Substitutions in an antibody Fv against a Vibrio MarR family regulator

The target was a MarR family transcriptional regulator from Vibrio, possibly a single domain of the full protein. Its binding site, made of helices, strands and loops, had a hydrophobic patch around L19, L20, F97 and F104, and many basic residues, including R41, R50, K51, R68, R70 and R76.

Target sequence: MKQSRLRDNHKPIYAILWLLERSGGPDKPVPSSTLANLIERSVMTYELNRKNYNRTCRTLVEHGMLARIRDSHNGRVFFNLTDKSREIAEQCFLDVFNMPLEAFLRGE

Starting Fv: VH: EVHLQQSGPELVKPGASVKMSCKTSGYISTYSDIHWMKQSHGKSLEWIGGINLSFRFKTYNQKFKVRATLTVGRSSSTAYMDLRSLTSEDSAVYYCVRVDEYDDDLIGVWGAGTTVTVSS VL: DIVLTQSPGSLTVSLGQRATISCRASESISDDGYKDLHWYQQKPGQSPKLLIYRASNLAFGIPARFNGSGSGTDFALTINPVEADDVATYFCQQSYQSPLTFGGGTKLEIK

Nothing was measured in a laboratory: all structures and effects on binding were computed. Residues are numbered sequentially along each chain. Antibody residues are labelled VH or VL, and unlabelled residues belong to the target. Each mutant was built on and compared with the incumbent, the best design up to that point.

The takeaway for VH F57W was that predicted binding held about steady. In CDR-H2, the phenylalanine had packed against L19, R41, S42, F97 and F104. Tryptophan kept these neighbours and also reached I16 and L38. The patch appeared to have room for a larger ring, although the extra contact brought no clear benefit, and the starting design remained the incumbent.

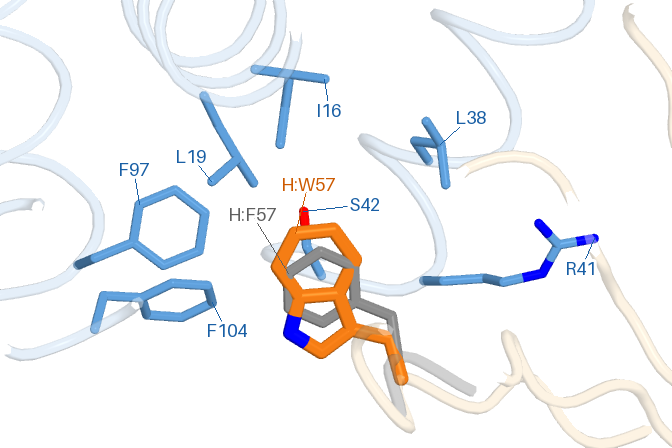
VH F57W near I16, L19, L38, R41, F97 and F104, with the old side chain gray, the new one orange and target residues blue. In every panel, a dashed line is a polar contact in that particular model; the discussion ignores those that don't recur across predictions.

With VL R54Y, the predicted hold on the target became far looser. This CDR-L2 arginine had sat close to R76, so removing its positive charge might have relieved a repulsion. However, the mutant could not be placed on the target with confidence, leaving no contacts to explain the loss. It was discarded.

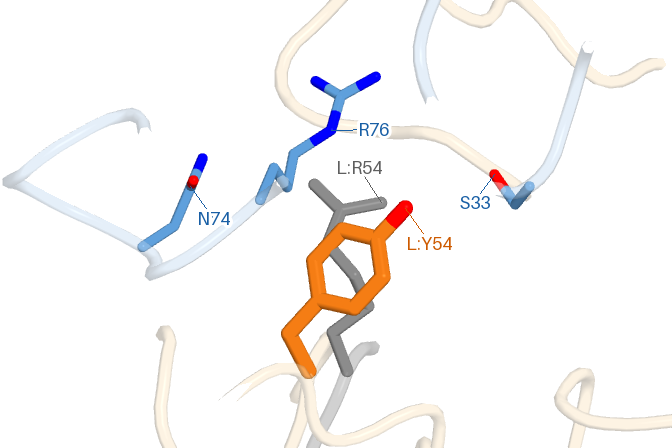
VL R54Y with the target's S33, N74 and R76.

What VL Q97N did to predicted binding was essentially nothing. The CDR-L3 glutamine had hydrogen bonded to the backbone of L48 and R50. Asparagine, which carries the same amide on a shorter side chain, kept only the bond to R50. The L48 bond therefore seemed dispensable, and the incumbent stood.

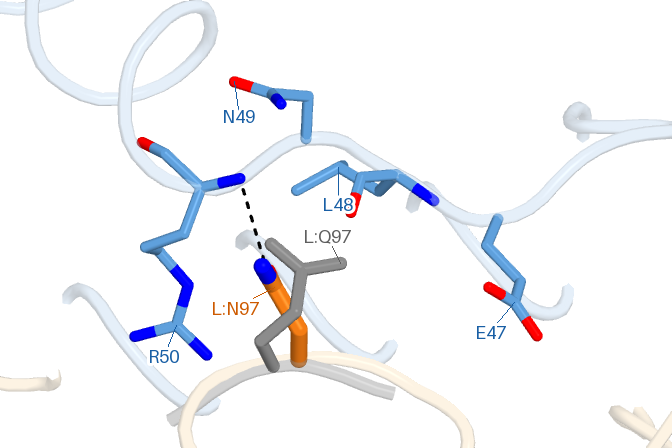
VL Q97N beside target residues E47, L48, N49 and R50.

Once VH T59A was made, the modelled interaction was about as strong as before. The CDR-H2 threonine had rested against E40, whereas alanine touched R41, and elsewhere VL D32 lost its salt bridge to R68. The threonine hydroxyl apparently contributed little in this design. The substitution was not kept.

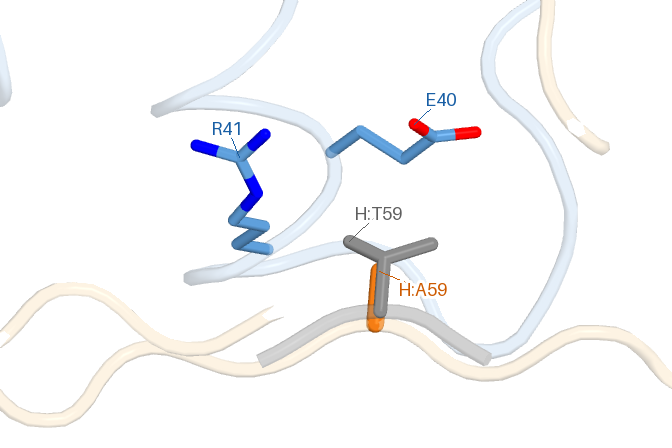
VH T59A with the target's E40 and R41.

For VL Y96F, the upshot was little change in predicted binding. The CDR-L3 tyrosine had packed against R50, bonded to it through its own backbone, and hydrogen bonded to N54. Phenylalanine lost the N54 bond but kept both R50 contacts and added packing against K51. This suggested that the hydroxyl was expendable while a ring still lay along the basic side chains. The incumbent stayed.

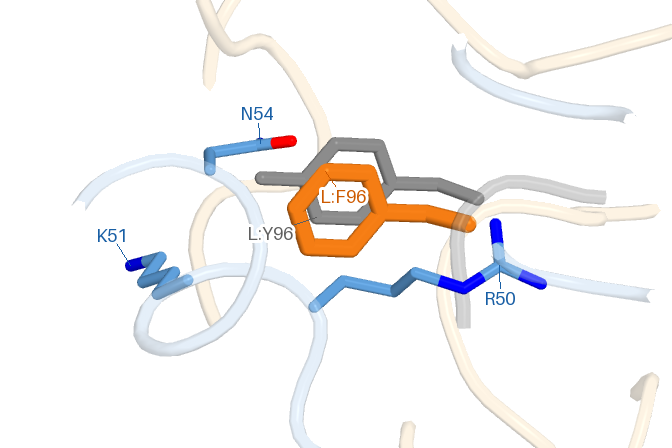
VL Y96F alongside target residues R50, K51 and N54.

The next change was VH F57E + VH Y102V + VL Y34T, and its predicted effect was a far looser hold. It removed aromatic rings from the hydrophobic patch, from CDR-H3 against K28, P31 and F78, and from CDR-L1 against S33 and R76. No reliable binding pose emerged. Putting a carboxylate among leucines and phenylalanines was plausibly costly, but the blame could not be divided among the substitutions, and all were dropped.

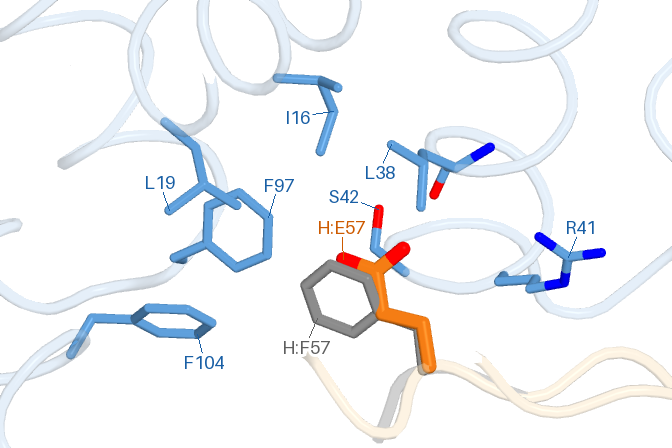
VH F57E, laid onto the earlier design's pose, near L19, L38, R41, F97 and F104.

What VH T30L did to predicted binding was improve it. The CDR-H1 threonine had only grazed L20 and S23, while the longer, nonpolar leucine packed against both. Covering more of the edge of the hydrophobic patch probably accounted for the gain, which came despite the loss of the VH E101 backbone bond to T34 and the VL D32 salt bridge to R68. This mutant became the incumbent.

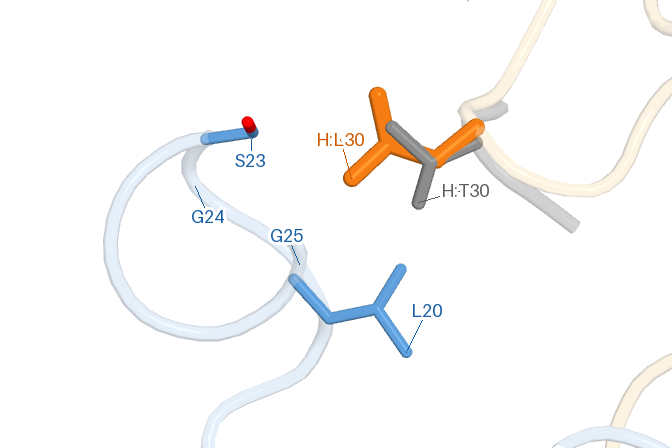
VH T30L with the target's L20, S23, G24 and G25.

After VH N52M was introduced, the modelled interaction was weakened. The CDR-H2 asparagine made only glancing contact with L38 in the incumbent, and methionine packed against it properly. However, VH L30 lost its contact with L20, and VL Q97 its bond to L48. The longer side chain may have gained local packing by unsettling the wider fit. Asparagine was retained.

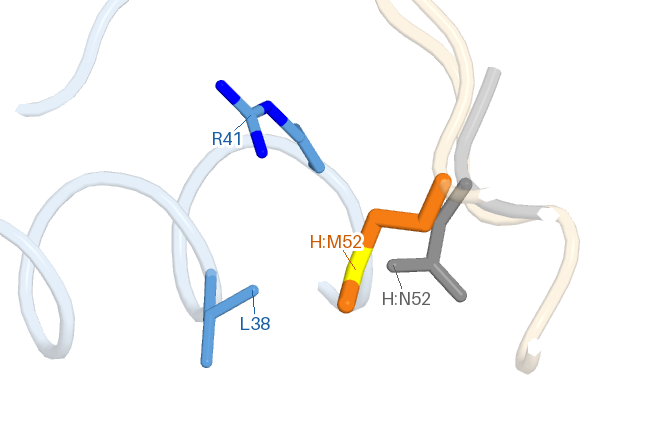
VH N52M next to target residues L38 and R41.

The takeaway for VL Y96S was that predicted binding deteriorated sharply. Serine scarcely reached R50, losing both the packing and the backbone hydrogen bond that tyrosine had made. A new bond from VL Y34 to R76 did not compensate. Since phenylalanine had been tolerated here, the missing ring was the likely cause, and the mutant was rejected.

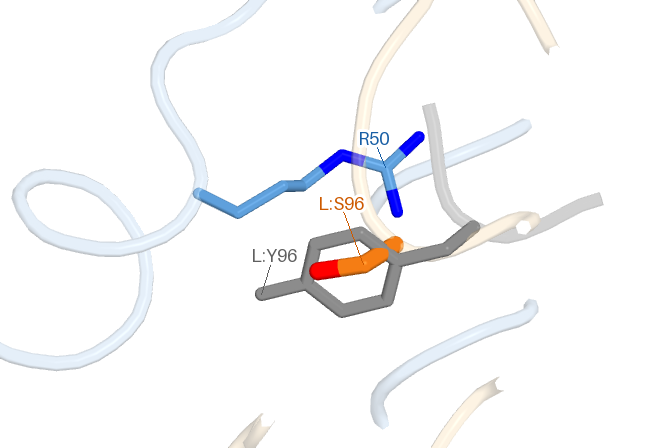
VL Y96S with the target's R50.

With VH F55P + VH T59V + VL S95I, the predicted hold became much looser. In CDR-H2, VH F55 had covered L19, L20 and S23, but proline touched only F104. VH V59 added E40 to the existing contact with R41, while VL I95 in CDR-L3 barely brushed R50, much like the serine it replaced. Losing a ring from the patch and constraining the loop with proline was a reasonable explanation, although no substitution was tested alone. None was kept.

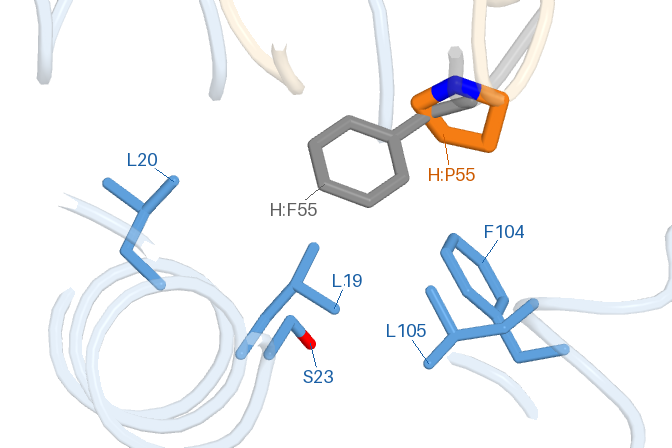
VH F55P among target residues L19, L20, S23, F104 and L105.

What VL Y96V did to predicted binding was reduce it, though less severely than serine had. Valine also made only marginal contact with R50 and lacked the backbone bond. Hydrophobicity alone thus seemed insufficient: the position appeared to need the reach and flat face of an aromatic ring. The incumbent kept its tyrosine.

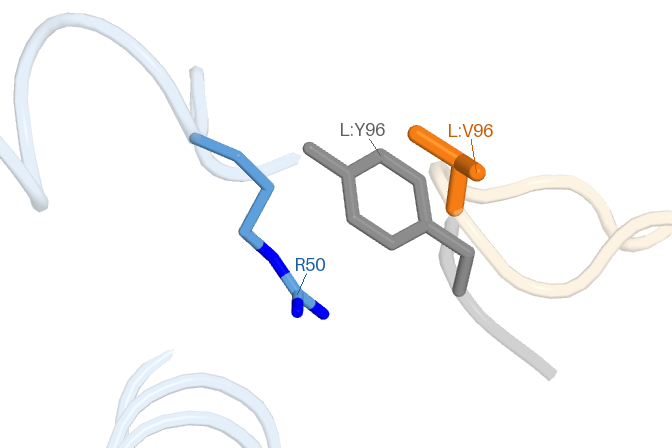
VL Y96V beside the target's R50.

Once VH D33E was made, the modelled interaction was strengthened. The CDR-H1 aspartate already formed a salt bridge with R41. Glutamate preserved it and also packed against the arginine, while VL D32 regained its salt bridge to R68. The extra methylene presumably let the same charge meet its partner more comfortably. This became the incumbent, carrying VH T30L + VH D33E.

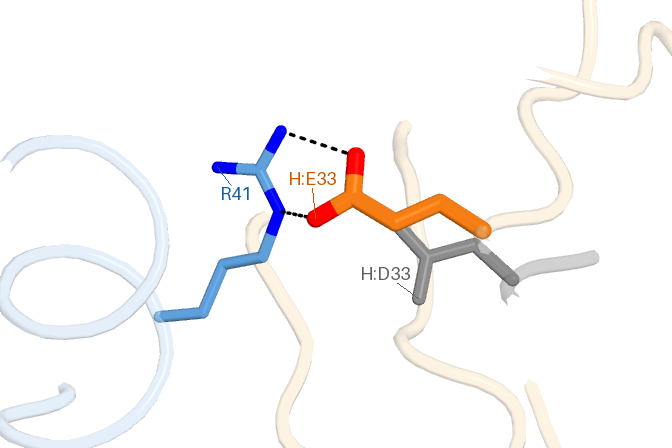
VH D33E with the target's R41.

For VH Y31D + VH Y102K + VL D32Y, the upshot was a steep fall in predicted binding. In CDR-H1, VH Y31 had packed against L20, P26 and T34, while VH Y102 had no persistent target contact in this incumbent. In CDR-L1, VL D32 had paired with R68 and lain against V77. The mutant had no dependable pose, so the cause stayed unresolved, although lost packing, a lost salt bridge and a lysine added near a basic surface were all candidates. It was discarded.

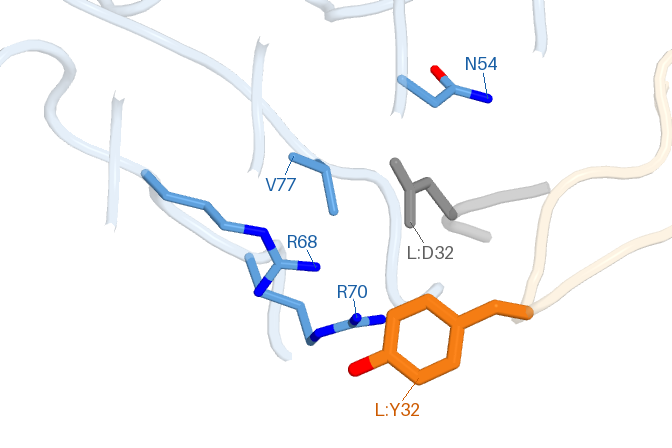
VL D32Y, laid onto the earlier design's pose, near N54, R68, R70 and V77.

The predicted hold with VL R54M was neither tighter nor looser to any clear degree. Methionine packed against R76, as arginine did in the incumbent, but without the like charge. Elsewhere, VH T59 gained a hydrogen bond to R41 and VL D31 a salt bridge to R58, while some packing against S23, F97 and V77 disappeared. Removing the apparent repulsion gave no net benefit, and arginine stayed.

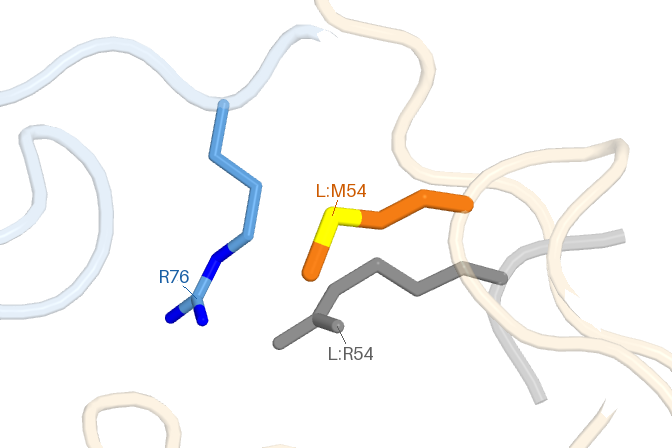
VL R54M next to the target's R76.

What VL D32S did to predicted binding was weaken it. Serine kept the backbone hydrogen bond and packing with V77 but could not form the salt bridge to R68. Contacts from VH E101 to T34, VL R54 to R76 and VL Y96 to K51 also vanished. The acid probably helped seat CDR-L1 on this basic strand, even though its bridge had come and gone in earlier models. Aspartate was retained.

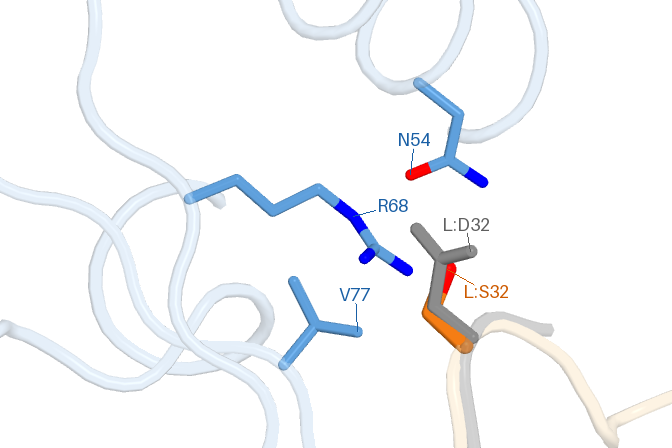
VL D32S with target residues N54, R68 and V77.

After VL S98H was introduced, the modelled interaction was badly undermined. The CDR-L3 serine had hydrogen bonded to E40 and touched E47. Histidine kept the bond but packed against E40 in place of E47. Contacts shifted in both chains, with VH Y31 leaving P26 and VL Y34 losing its bond to the S32 backbone. The ring may have been too bulky, though the local contacts did not explain so large a loss. The mutant was rejected.

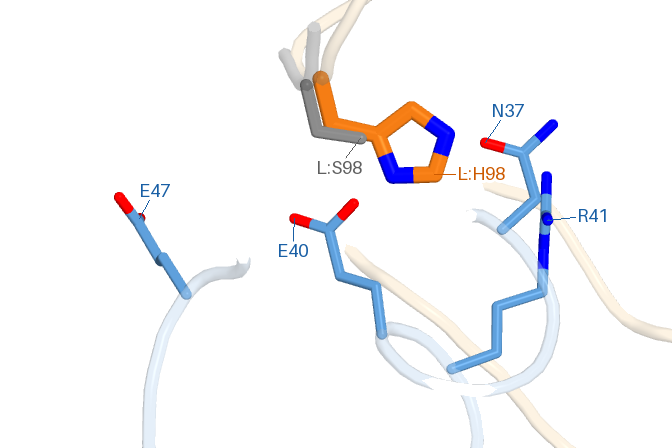
VL S98H among target residues N37, E40, R41 and E47.

The takeaway for VL R54W was that predicted binding deteriorated. Tryptophan still packed against R76, but hydrogen bonds from VL Y96 to K51 and from VL Q97 to the R50 backbone were lost. Taken with the tyrosine and methionine results, this suggested that the position accepted a slender, flexible side chain, charged or not, more readily than a rigid ring. The incumbent stood.

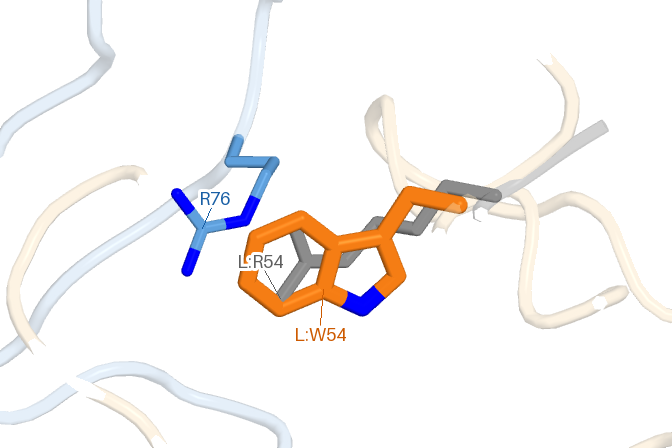
VL R54W with the target's R76.

The change VH F57W + VL Y34E + VL Y96F gave a tighter predicted hold. VH W57 again extended to I16 and L38, and VL F96 packed against R50 and K51. VL E34 kept the tyrosine's backbone-directed bond and packing at V77 but gave up its contacts with S32, S33 and R76. Elsewhere, VL D31 gained a salt bridge to R58, VH T59 bonded to R41, and VH F55 traded S23 for F104.

An added acid may have suited this basic region, although VL E34 formed no salt bridge. Both aromatic substitutions had been neutral alone in the starting design, and VL Y34E was never tested separately, so the credit belonged to the combination. It became the incumbent.

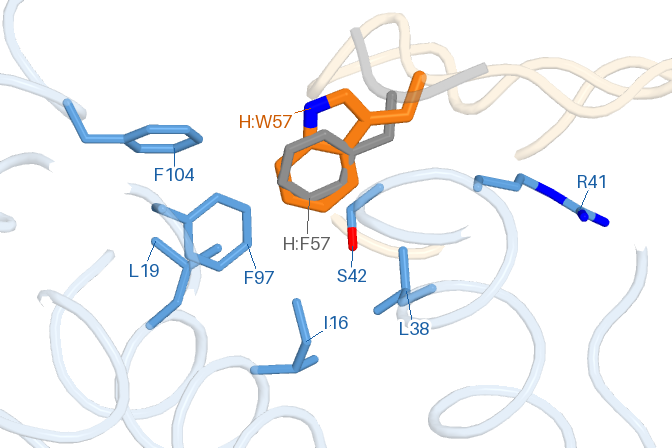
VH F57W near target residues I16, L19, L38, R41, F97 and F104.

That mutant was the best design overall, carrying VH T30L + VH D33E + VH F57W + VL Y34E + VL Y96F. It had a confidently modelled interface and was predicted to bind far better than the starting Fv.

Final Fv: VH: EVHLQQSGPELVKPGASVKMSCKTSGYISLYSEIHWMKQSHGKSLEWIGGINLSFRWKTYNQKFKVRATLTVGRSSSTAYMDLRSLTSEDSAVYYCVRVDEYDDDLIGVWGAGTTVTVSS VL: DIVLTQSPGSLTVSLGQRATISCRASESISDDGEKDLHWYQQKPGQSPKLLIYRASNLAFGIPARFNGSGSGTDFALTINPVEADDVATYFCQQSFQSPLTFGGGTKLEIK

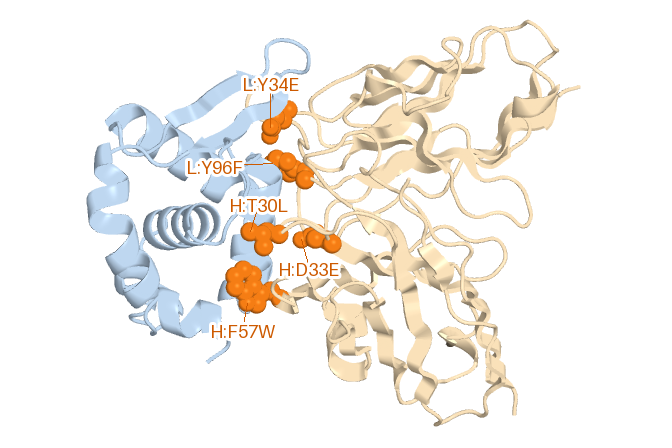
The whole final complex, with the target pale blue, the binder pale orange and side chains that differ from the start as orange spheres.

The predictions favored nonpolar cover over the hydrophobic patch, with leucine at VH 30 against L20 and aromatic rings at VH 31, VH 55 and VH 57. Around the basic residues they favored acids, notably glutamate at VH 33 for R41 and aspartate at VL 32 for R68. The final model also paired VH E101 with R76, VL D31 with R58 and VL D36 with R50, though those positions were never varied. Against R50 and K51, VL 96 did best with an aromatic ring, with or without a hydroxyl.

The predictions argued against small side chains at VL 96, rings at VL 54, histidine in place of the small serine at VL 98, methionine at VH 52 and loss of the acid at VL 32. Combinations that replaced interface aromatics in VH with charged residues, valine or proline also fared very poorly. Modest extensions that suited the local chemistry looked most useful, provided the rest of the interface stayed largely in place.